# Mutational analysis of a minibinder designed against SdhE

The target is the FAD assembly factor SdhE from Gammaproteobacteria.

Target sequence: MSDITQYNRLFWHSRRGMLELDLLLLPFLEEVYRDLPAEDQKRYEQLLTCEDTDMFEWFMQRSQPKDPELRRIVELIIKHAGPV

Starting binder sequence: PSEREAERLFQKAVRALLMLKQMGELGKRQMRNLRRLMIRFARRNMGDPNAVRRVNFEFDRLERYYEARGGFDPNNPEHLRALRKAMRAILLGQ

The two are predicted to dock like this:
């Protein structure tokens, strides 16, 4: 699959219709995803299969994913959203 | 979009911006990201070919407004009033 086709597919899955998630996931996809190691790219793809309400709670840091793979990618997204 | 829908989208944006501010996101990044999302919304949901141009016009004005005032702050009511006006102009076609 070409990079453009994969990007468009990831964009479609990253757009959740919940503004809070869209404002976190879409900038991360556009600015960070392409430069991630392949393992972190796969973790991002795994994250997109999760429920919106679960991701919201994780990004608000009210809970953590049980899966260490998901914890890693959630931490990267939070870091990208923050100042540092 | 109707007046009610425009107000609802504005209120959703405010909630999201407050959350992102709490997470430490800078006001300049908040405005850049919201602009991109508004462009995508206009392309998908608005049949008006001028809608994207209105997004860029309004967000260019907002960014100058906020830069002169130390950056966008979603806790500042005057900043939110400016955002509301801009979003309504975009969504309702002025």
């Amino acid at each position: 699959m070409s990079d453009i086709t994969q990007y468009n597919r990831l964009f479609w899955h990253s757009r959740r219709g919940m503004l809070e998630l869209d404002l976190l996931l879409l900038p991360f996809l556009e600015e960070v995803y392409r430069d991630l190691p392949a393992e972190d790219q796969k973790r991002y793809e795994q994250l997109l299969t999760c429920e919106d309400t679960d991701m919201f709670e994780w990004f608000m840091q009210r809970s953590q994913p049980k899966d260490p793979e998901l914890r890693r990618i959630v931490e990267l997204i939070i870091k990208h959203a923050g100042p540092v | 979009p109707s007046e009610r829908e425009a107000e609802r989208l504005f209120q959703k944006a405010v909630r999201a911006l407050l959350m992102l501010k709490q997470m430490g996101e800078l006001g300049k990044r908040q405005m850049r990201n919201l602009r991109r999302l508004m462009i995508r919304f206009a392309r998908r949901n608005m049949g008006d070919p001028n809608a994207v141009r209105r997004v860029n016009f309004e967000f260019d004005r907002l960014e100058r407004y906020y830069e002169a005032r130390g950056g966008f702050d979603p806790n500042n009511p005057e900043h939110l009033r400016a955002l509301r006006k801009a979003m309504r102009a975009i969504l309702l076609g002025q």

All structures and effects on binding are computed rather than measured, and reflect how a structure prediction model judges each interface.

## 1. Arg29→Asn + Asn33→Ile + Arg40→Trp

Arg29→Asn + Asn33→Ile + Arg40→Trp is predicted to weaken binding relative to the starting design, which serves as the baseline. The mutations remove two positive charges from the binder's second helix and add two hydrophobic side chains. Neither design has a reliable placement on the target, so contacts cannot explain the result, and the set is dropped.

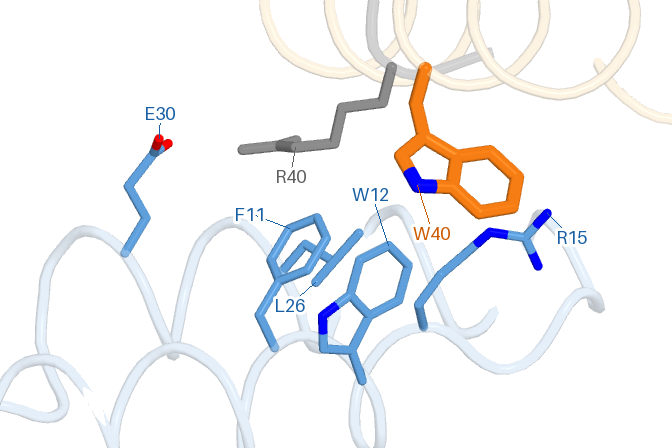
Arg40→Trp near target Phe11, Trp12, Arg15, Leu26 and Glu30, with the old side chain in gray, the new one in orange and target residues in blue. In every panel, a dashed line is a polar contact in that particular model; the text counts only contacts that most of the models share.

## 2. Ala16→Phe + Met23→Ser + Arg29→Asn

The combination Ala16→Phe + Met23→Ser + Arg29→Asn is disfavored by the calculation. The binder's first helix gains bulk at position 16 and loses a hydrophobic side chain at 23, while its second helix loses a charge. The binding mode is uncertain before and after, and no single mutation can be blamed. The baseline is unchanged.

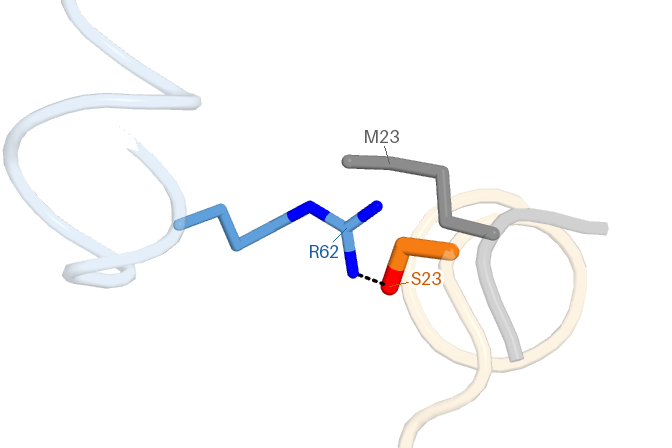
Met23→Ser near target Arg62, with the old binder superimposed on the new pose.

## 3. Arg29→Leu

With Arg29→Leu alone, computed binding goes down. The complex remains too uncertain for contacts to be assigned, but the result suggests that arginine's charge or hydrogen bonding is more useful at this point in the second helix than a hydrophobic side chain. The binder keeps Arg29.

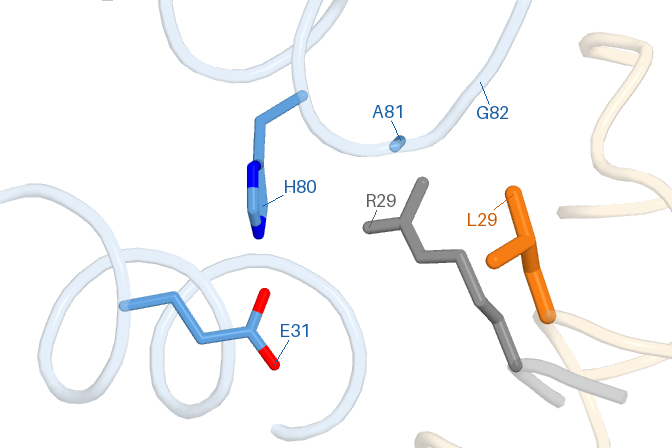
Arg29→Leu with target Glu31, His80, Ala81 and Gly82.

## 4. Leu20→Ala

The Leu20→Ala variant is expected to be a weaker binder and is set aside. Alanine removes most of a hydrophobic side chain from the first helix. A loss of packing surface is plausible, although neither design docks reliably enough to show it.

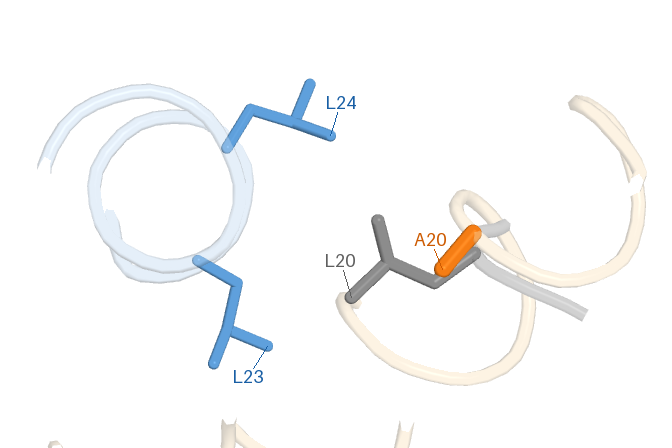
Leu20→Ala beside target Leu23 and Leu24.

## 5. Leu37→Tyr

Leu37→Tyr is predicted to strengthen binding and enters the baseline. The binder now adopts a defined position, with Tyr37 in its second helix resting against target Leu19 and Asp22. An aromatic ring with a polar tip may suit this boundary between hydrophobic and charged surface. The earlier leucine has no dependable contacts for comparison.

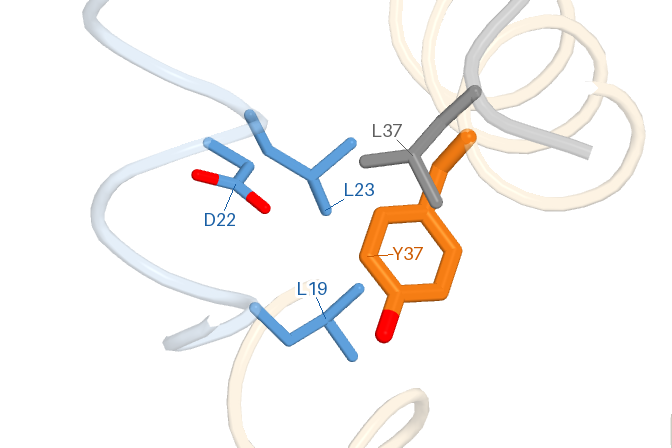
Leu37→Tyr with target Leu19, Asp22 and Leu23.

## 6. Gly24→Tyr + Glu25→Asp + Tyr37→Arg

With Gly24→Tyr + Glu25→Asp + Tyr37→Arg, computed binding goes down sharply. In the baseline loop between the first two helices, Gly24 grazes target Ala81, Gly82 and Pro83, and Glu25 forms a backbone-to-backbone hydrogen bond with target Ala81. The variant has no settled placement and is discarded. Crowding at the loop or loss of the ring against target Leu19 and Asp22 could be responsible, but the trial does not separate them.

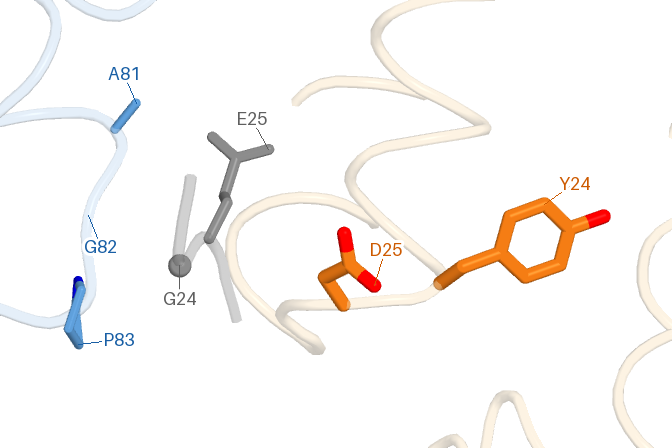
Gly24→Tyr + Glu25→Asp near target Ala81, Gly82 and Pro83, with the variant superimposed on the earlier design's pose.

## 7. Arg29→Tyr

Arg29→Tyr is strongly disfavored by the calculation. Binder Arg29 hydrogen-bonds to target His80 in the baseline, whereas the tyrosine variant cannot be placed reliably. Together with the leucine result in trial 3, this suggests a need for arginine's long, flexible hydrogen-bond donor, and Arg29 stays.

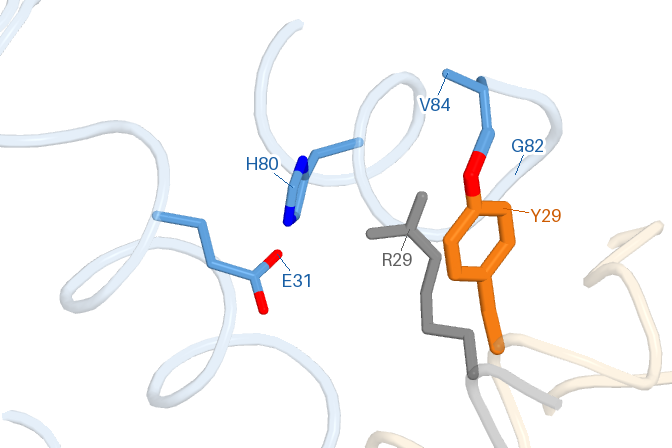
Arg29→Tyr with target Glu31, His80, Gly82 and Val84.

## 8. Met19→Phe

The Met19→Phe variant is predicted to bind much more tightly and becomes the baseline. Methionine at this first-helix position contacts target Glu20 and Met60. Phenylalanine keeps both and also reaches target Leu24, Phe56 and Phe59, probably because its broad, rigid ring fills this hydrophobic, partly aromatic patch more completely.

Packing also spreads elsewhere: binder Arg15 now lies against target Glu20, binder Met23 against target Phe59, and binder Tyr37 against target Leu23. The ring thus appears to help seat both helices.

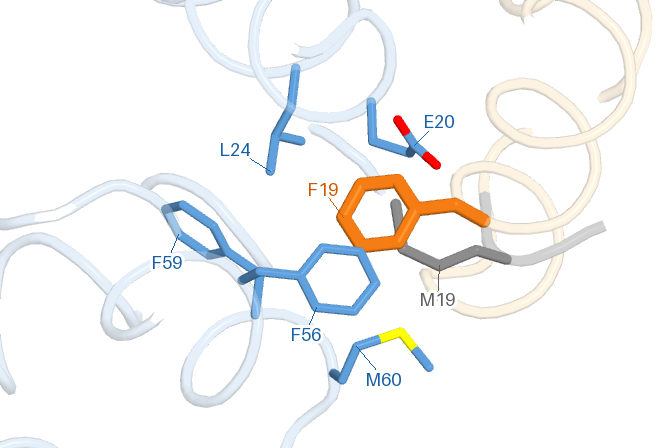
Met19→Phe with target Glu20, Leu24, Phe56, Phe59 and Met60.

## 9. Glu25→Met

Glu25→Met is predicted to weaken binding and is not adopted here. The loop residue trades its backbone hydrogen bond with target Ala81 for packing against target Ile78 and Ala81, and binder Gln30 gains a hydrogen bond to that alanine's backbone. Meanwhile, binder Met23 leaves target Leu24, Phe59 and Ile78 and meets target Met60. This disturbance of a neighbor may cost more than the new contacts return.

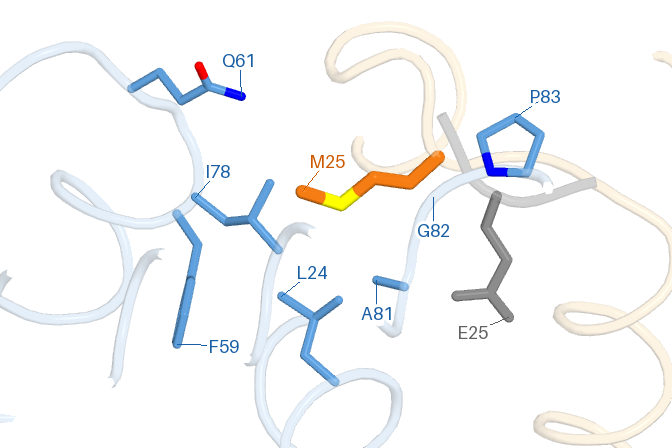
Glu25→Met with nearby target residues, including Leu24, Phe59, Ile78 and Ala81.

## 10. Gln22→His + Met23→Ile + Glu25→Met

The calculation disfavors Gln22→His + Met23→Ile + Glu25→Met, and the baseline stands. Binder His22 contacts target Met60, as the glutamine does. Binder Ile23 meets target Phe59 and Met60 but lacks methionine's contacts with target Leu24, Ile78 and Ala81, while binder Met25 and Gln30 behave as in trial 9.

Farther away, binder Tyr37 loses target Leu23 and binder Arg44 loses its packing against target Arg15. Losses on both helices suggest a poorer overall fit.

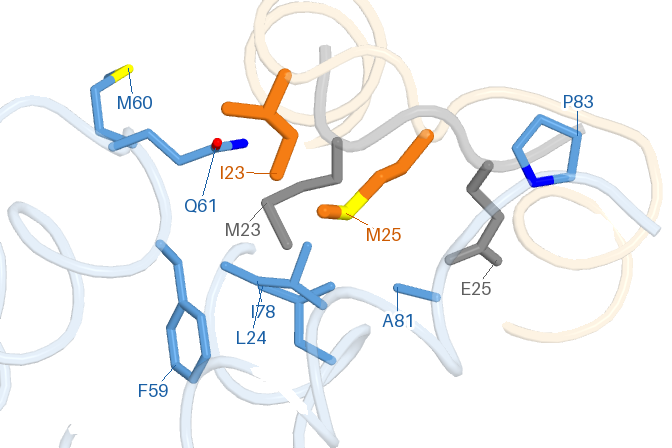
Met23→Ile + Glu25→Met with target residues including Leu24, Phe59, Met60, Ile78 and Ala81.

## 11. Leu34→Val + Arg36→Ala + Tyr37→Ser

Leu34→Val + Arg36→Ala + Tyr37→Ser is expected to give a much weaker binder. In the baseline's second helix, Leu34 only brushes target Leu23, but Arg36 forms salt bridges with target Glu30 and Glu31, and Tyr37 covers target Leu19 and Leu23. The variant loses its defined binding mode and is dropped. Removing charge pairing and aromatic packing together is a likely cause, though their shares are unknown.

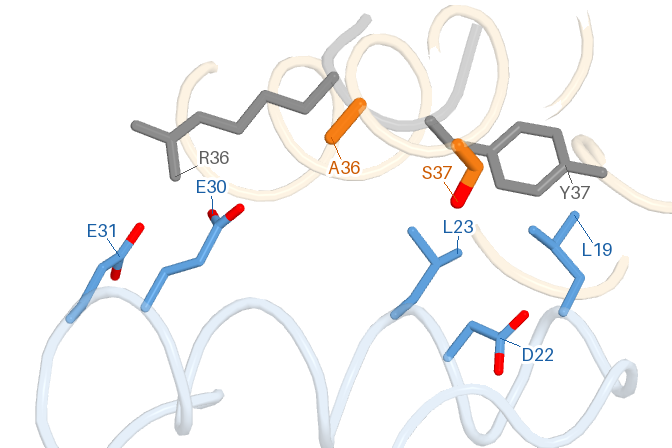
Tyr37→Ser + Arg36→Ala with target Leu19, Asp22, Leu23, Glu30 and Glu31.

## 12. Asn33→Phe

With Asn33→Phe, computed binding goes down steeply. The small, polar asparagine in the second helix sits against target Pro27, and no dependable complex emerges once it is replaced. A phenyl ring may be too bulky where the two proteins approach so closely. The binder retains Asn33.

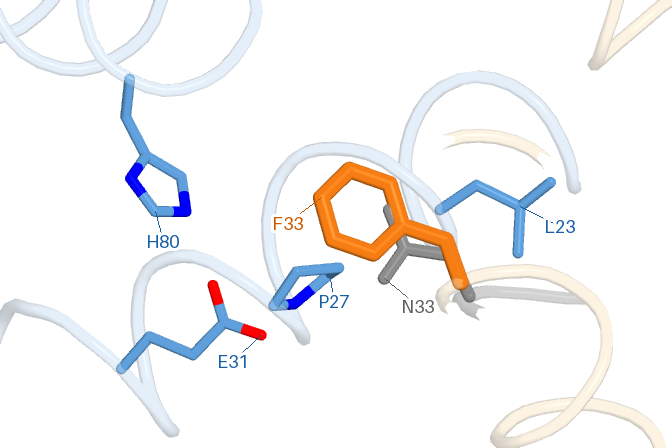
Asn33→Phe with target Leu23, Pro27, Glu31 and His80.

## 13. Arg15→Phe

Arg15→Phe in the binder's first helix is predicted to weaken binding greatly and is rejected. The arginine both lies along target Glu20 and forms a salt bridge with it. Phenylalanine offers packing surface but no positive charge, which may explain why the variant finds no clear position on the target.

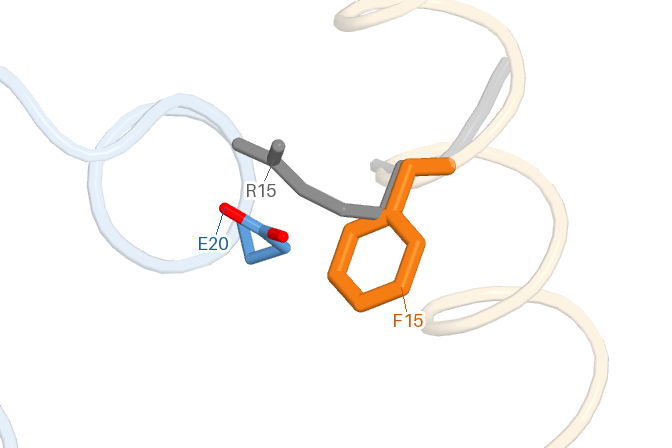
Binder Arg15→Phe beside target Glu20.

## 14. Arg32→Met

The Arg32→Met variant is predicted to bind more weakly, so the arginine stays. Its salt bridge from the second helix to target Glu31 gives way to a glancing contact, and binder Arg29 loses its hydrogen bond to the backbone of target His80. The charge pair probably contributes directly and may also steady its neighbor.

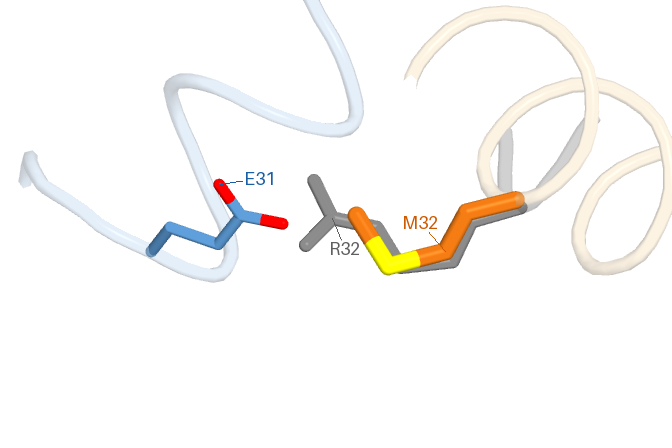
Arg32→Met beside target Glu31.

## 15. Ala16→Asn + Leu20→Val + Arg32→Tyr

Ala16→Asn + Leu20→Val + Arg32→Tyr is heavily disfavored by the calculation and is not kept. In the baseline, binder Ala16 fits against target Leu19 and Glu20, binder Leu20 contacts target Leu23, and binder Arg32 pairs with target Glu31. The variant's placement is unresolved. A larger polar group at 16, shorter reach at 20 and the missing charge at 32 could each contribute.

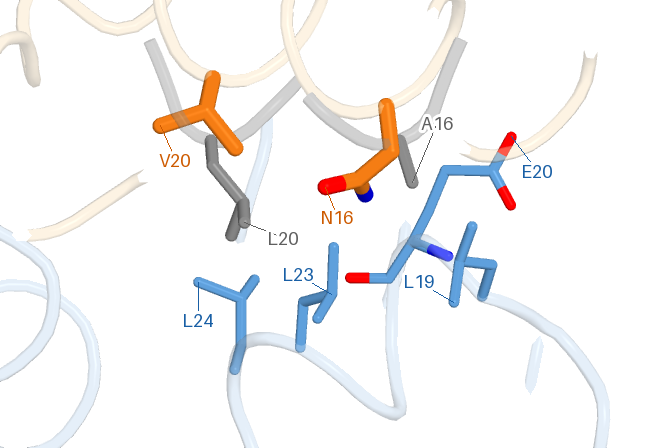
Ala16→Asn + Leu20→Val with target Leu19, Glu20, Leu23 and Leu24.

## 16. Arg15→Tyr

The Arg15→Tyr variant is expected to be a far weaker binder, leaving the baseline unchanged. As with phenylalanine, the salt bridge to target Glu20 cannot form and the binding mode becomes uncertain. Tyrosine's hydroxyl does not compensate, which supports the inference that this position needs a positive charge.

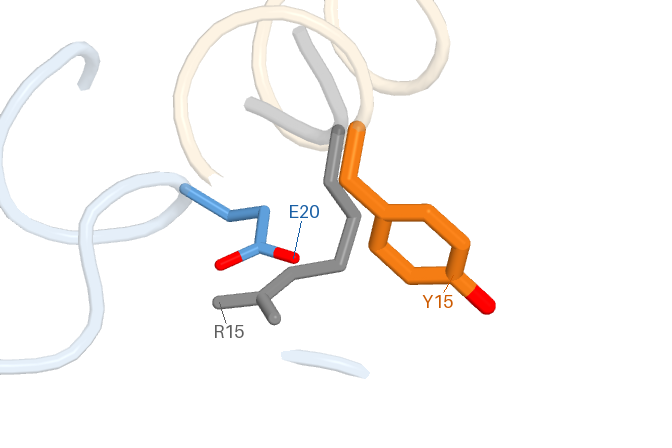
Binder Arg15→Tyr beside target Glu20.

## 17. Met23→Ile + Glu25→Met + Leu26→Ser

With Met23→Ile + Glu25→Met + Leu26→Ser, computed binding goes up sharply, and all three mutations enter the baseline. Binder Ile23, at the end of the first helix, retains target Leu24 and Phe59 while giving up target Ile78 and Ala81. In the binder's loop, Met25 packs against target Ala81 in place of the backbone hydrogen bond. Binder Leu26 only skims target Val84, and the serine makes no persistent contact.

The second helix gains interactions: Arg29 packs against target Ala81, and Asn33 hydrogen-bonds to the backbone of target Leu23. This variant differs from that of trial 10 only in carrying Ser26 and keeping Gln22. A small, polar loop residue may let the helices settle better, but Leu26→Ser is not tested alone and cannot be given the credit.

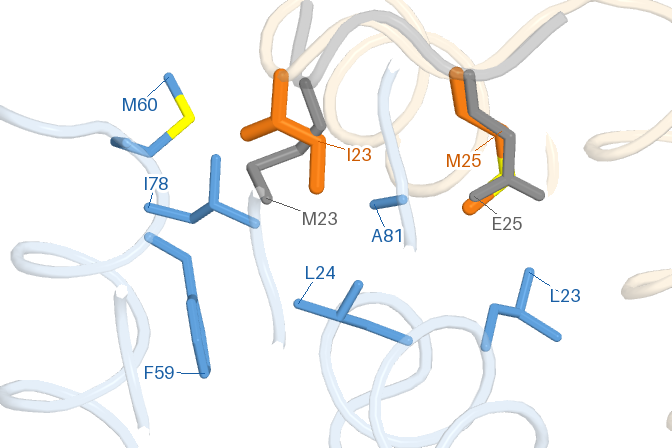
Met23→Ile + Glu25→Met with target Leu23, Leu24, Phe59, Met60, Ile78 and Ala81.

## 18. Ala13→Asp

Ala13→Asp leaves computed binding about the same and is not carried forward. Both side chains make only marginal contact with target Leu19. This first-helix position appears to lie at the rim of the interface, where an added negative charge matters little.

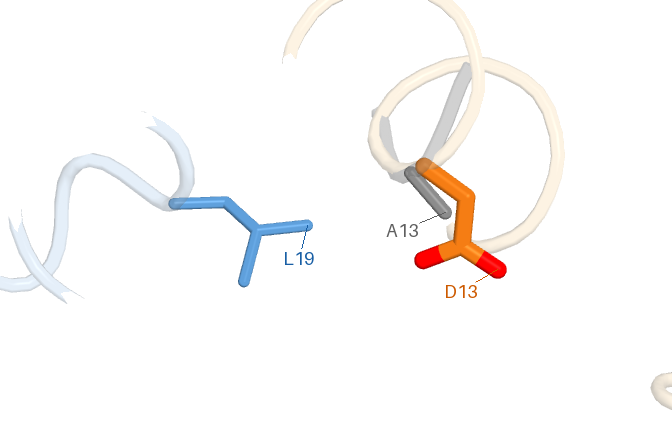
Ala13→Asp beside target Leu19.

## Final design

The best design overall is that of trial 17, carrying Met19→Phe + Met23→Ile + Glu25→Met + Leu26→Ser + Leu37→Tyr. It has a well-defined modelled interface and is predicted to bind far more tightly than the starting design.

Final binder sequence: PSEREAERLFQKAVRALLFLKQIGMSGKRQMRNLRRYMIRFARRNMGDPNAVRRVNFEFDRLERYYEARGGFDPNNPEHLRALRKAMRAILLGQ

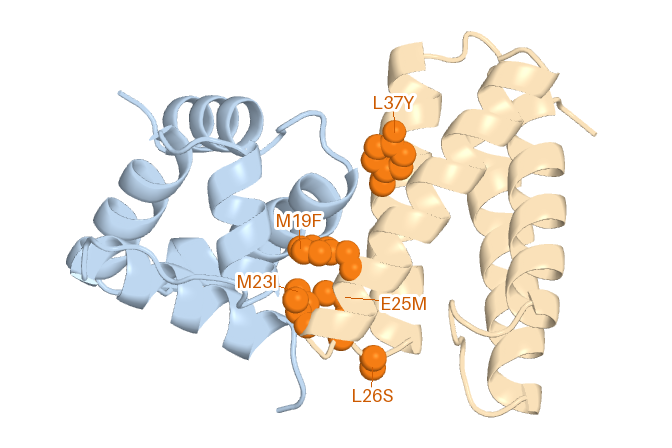
The final complex, with the target in pale blue, the binder in pale orange and side chains that differ from the start as orange spheres.

## What the predictions favor against SdhE

The predictions favor a hydrophobic center built on two aromatic binder residues, each supported by a single mutation. Phe19 engages target Leu24, Phe56, Phe59 and Met60, and Tyr37 covers target Leu19 and Leu23. A small Ala16 and aliphatic Leu20 and Ile23 complete this face of the binder. Ile23 and Met25 are favored only in the combination that includes Gln22 and Ser26, so the helix end and loop are best judged together.

Around this center, the calculation favors binder arginines facing acidic residues: Arg15 with target Glu20, Arg32 with target Glu31, and Arg36 with target Glu30 and Glu31. Binder Arg40 also pairs with target Glu30 and rests on target Phe11, although neither position 36 nor 40 is tested alone. Hydrogen bonds to the target backbone come from binder Arg29, at target His80 and Ala81, and from the compact binder Asn33, at target Leu23.

The predictions argue against replacing the binder's arginines at 15, 29 or 32 with aromatic or hydrophobic residues, shortening Leu20, or placing a bulky ring at 33. They also disfavor added loop packing when it comes at the expense of neighboring hydrophobic contacts.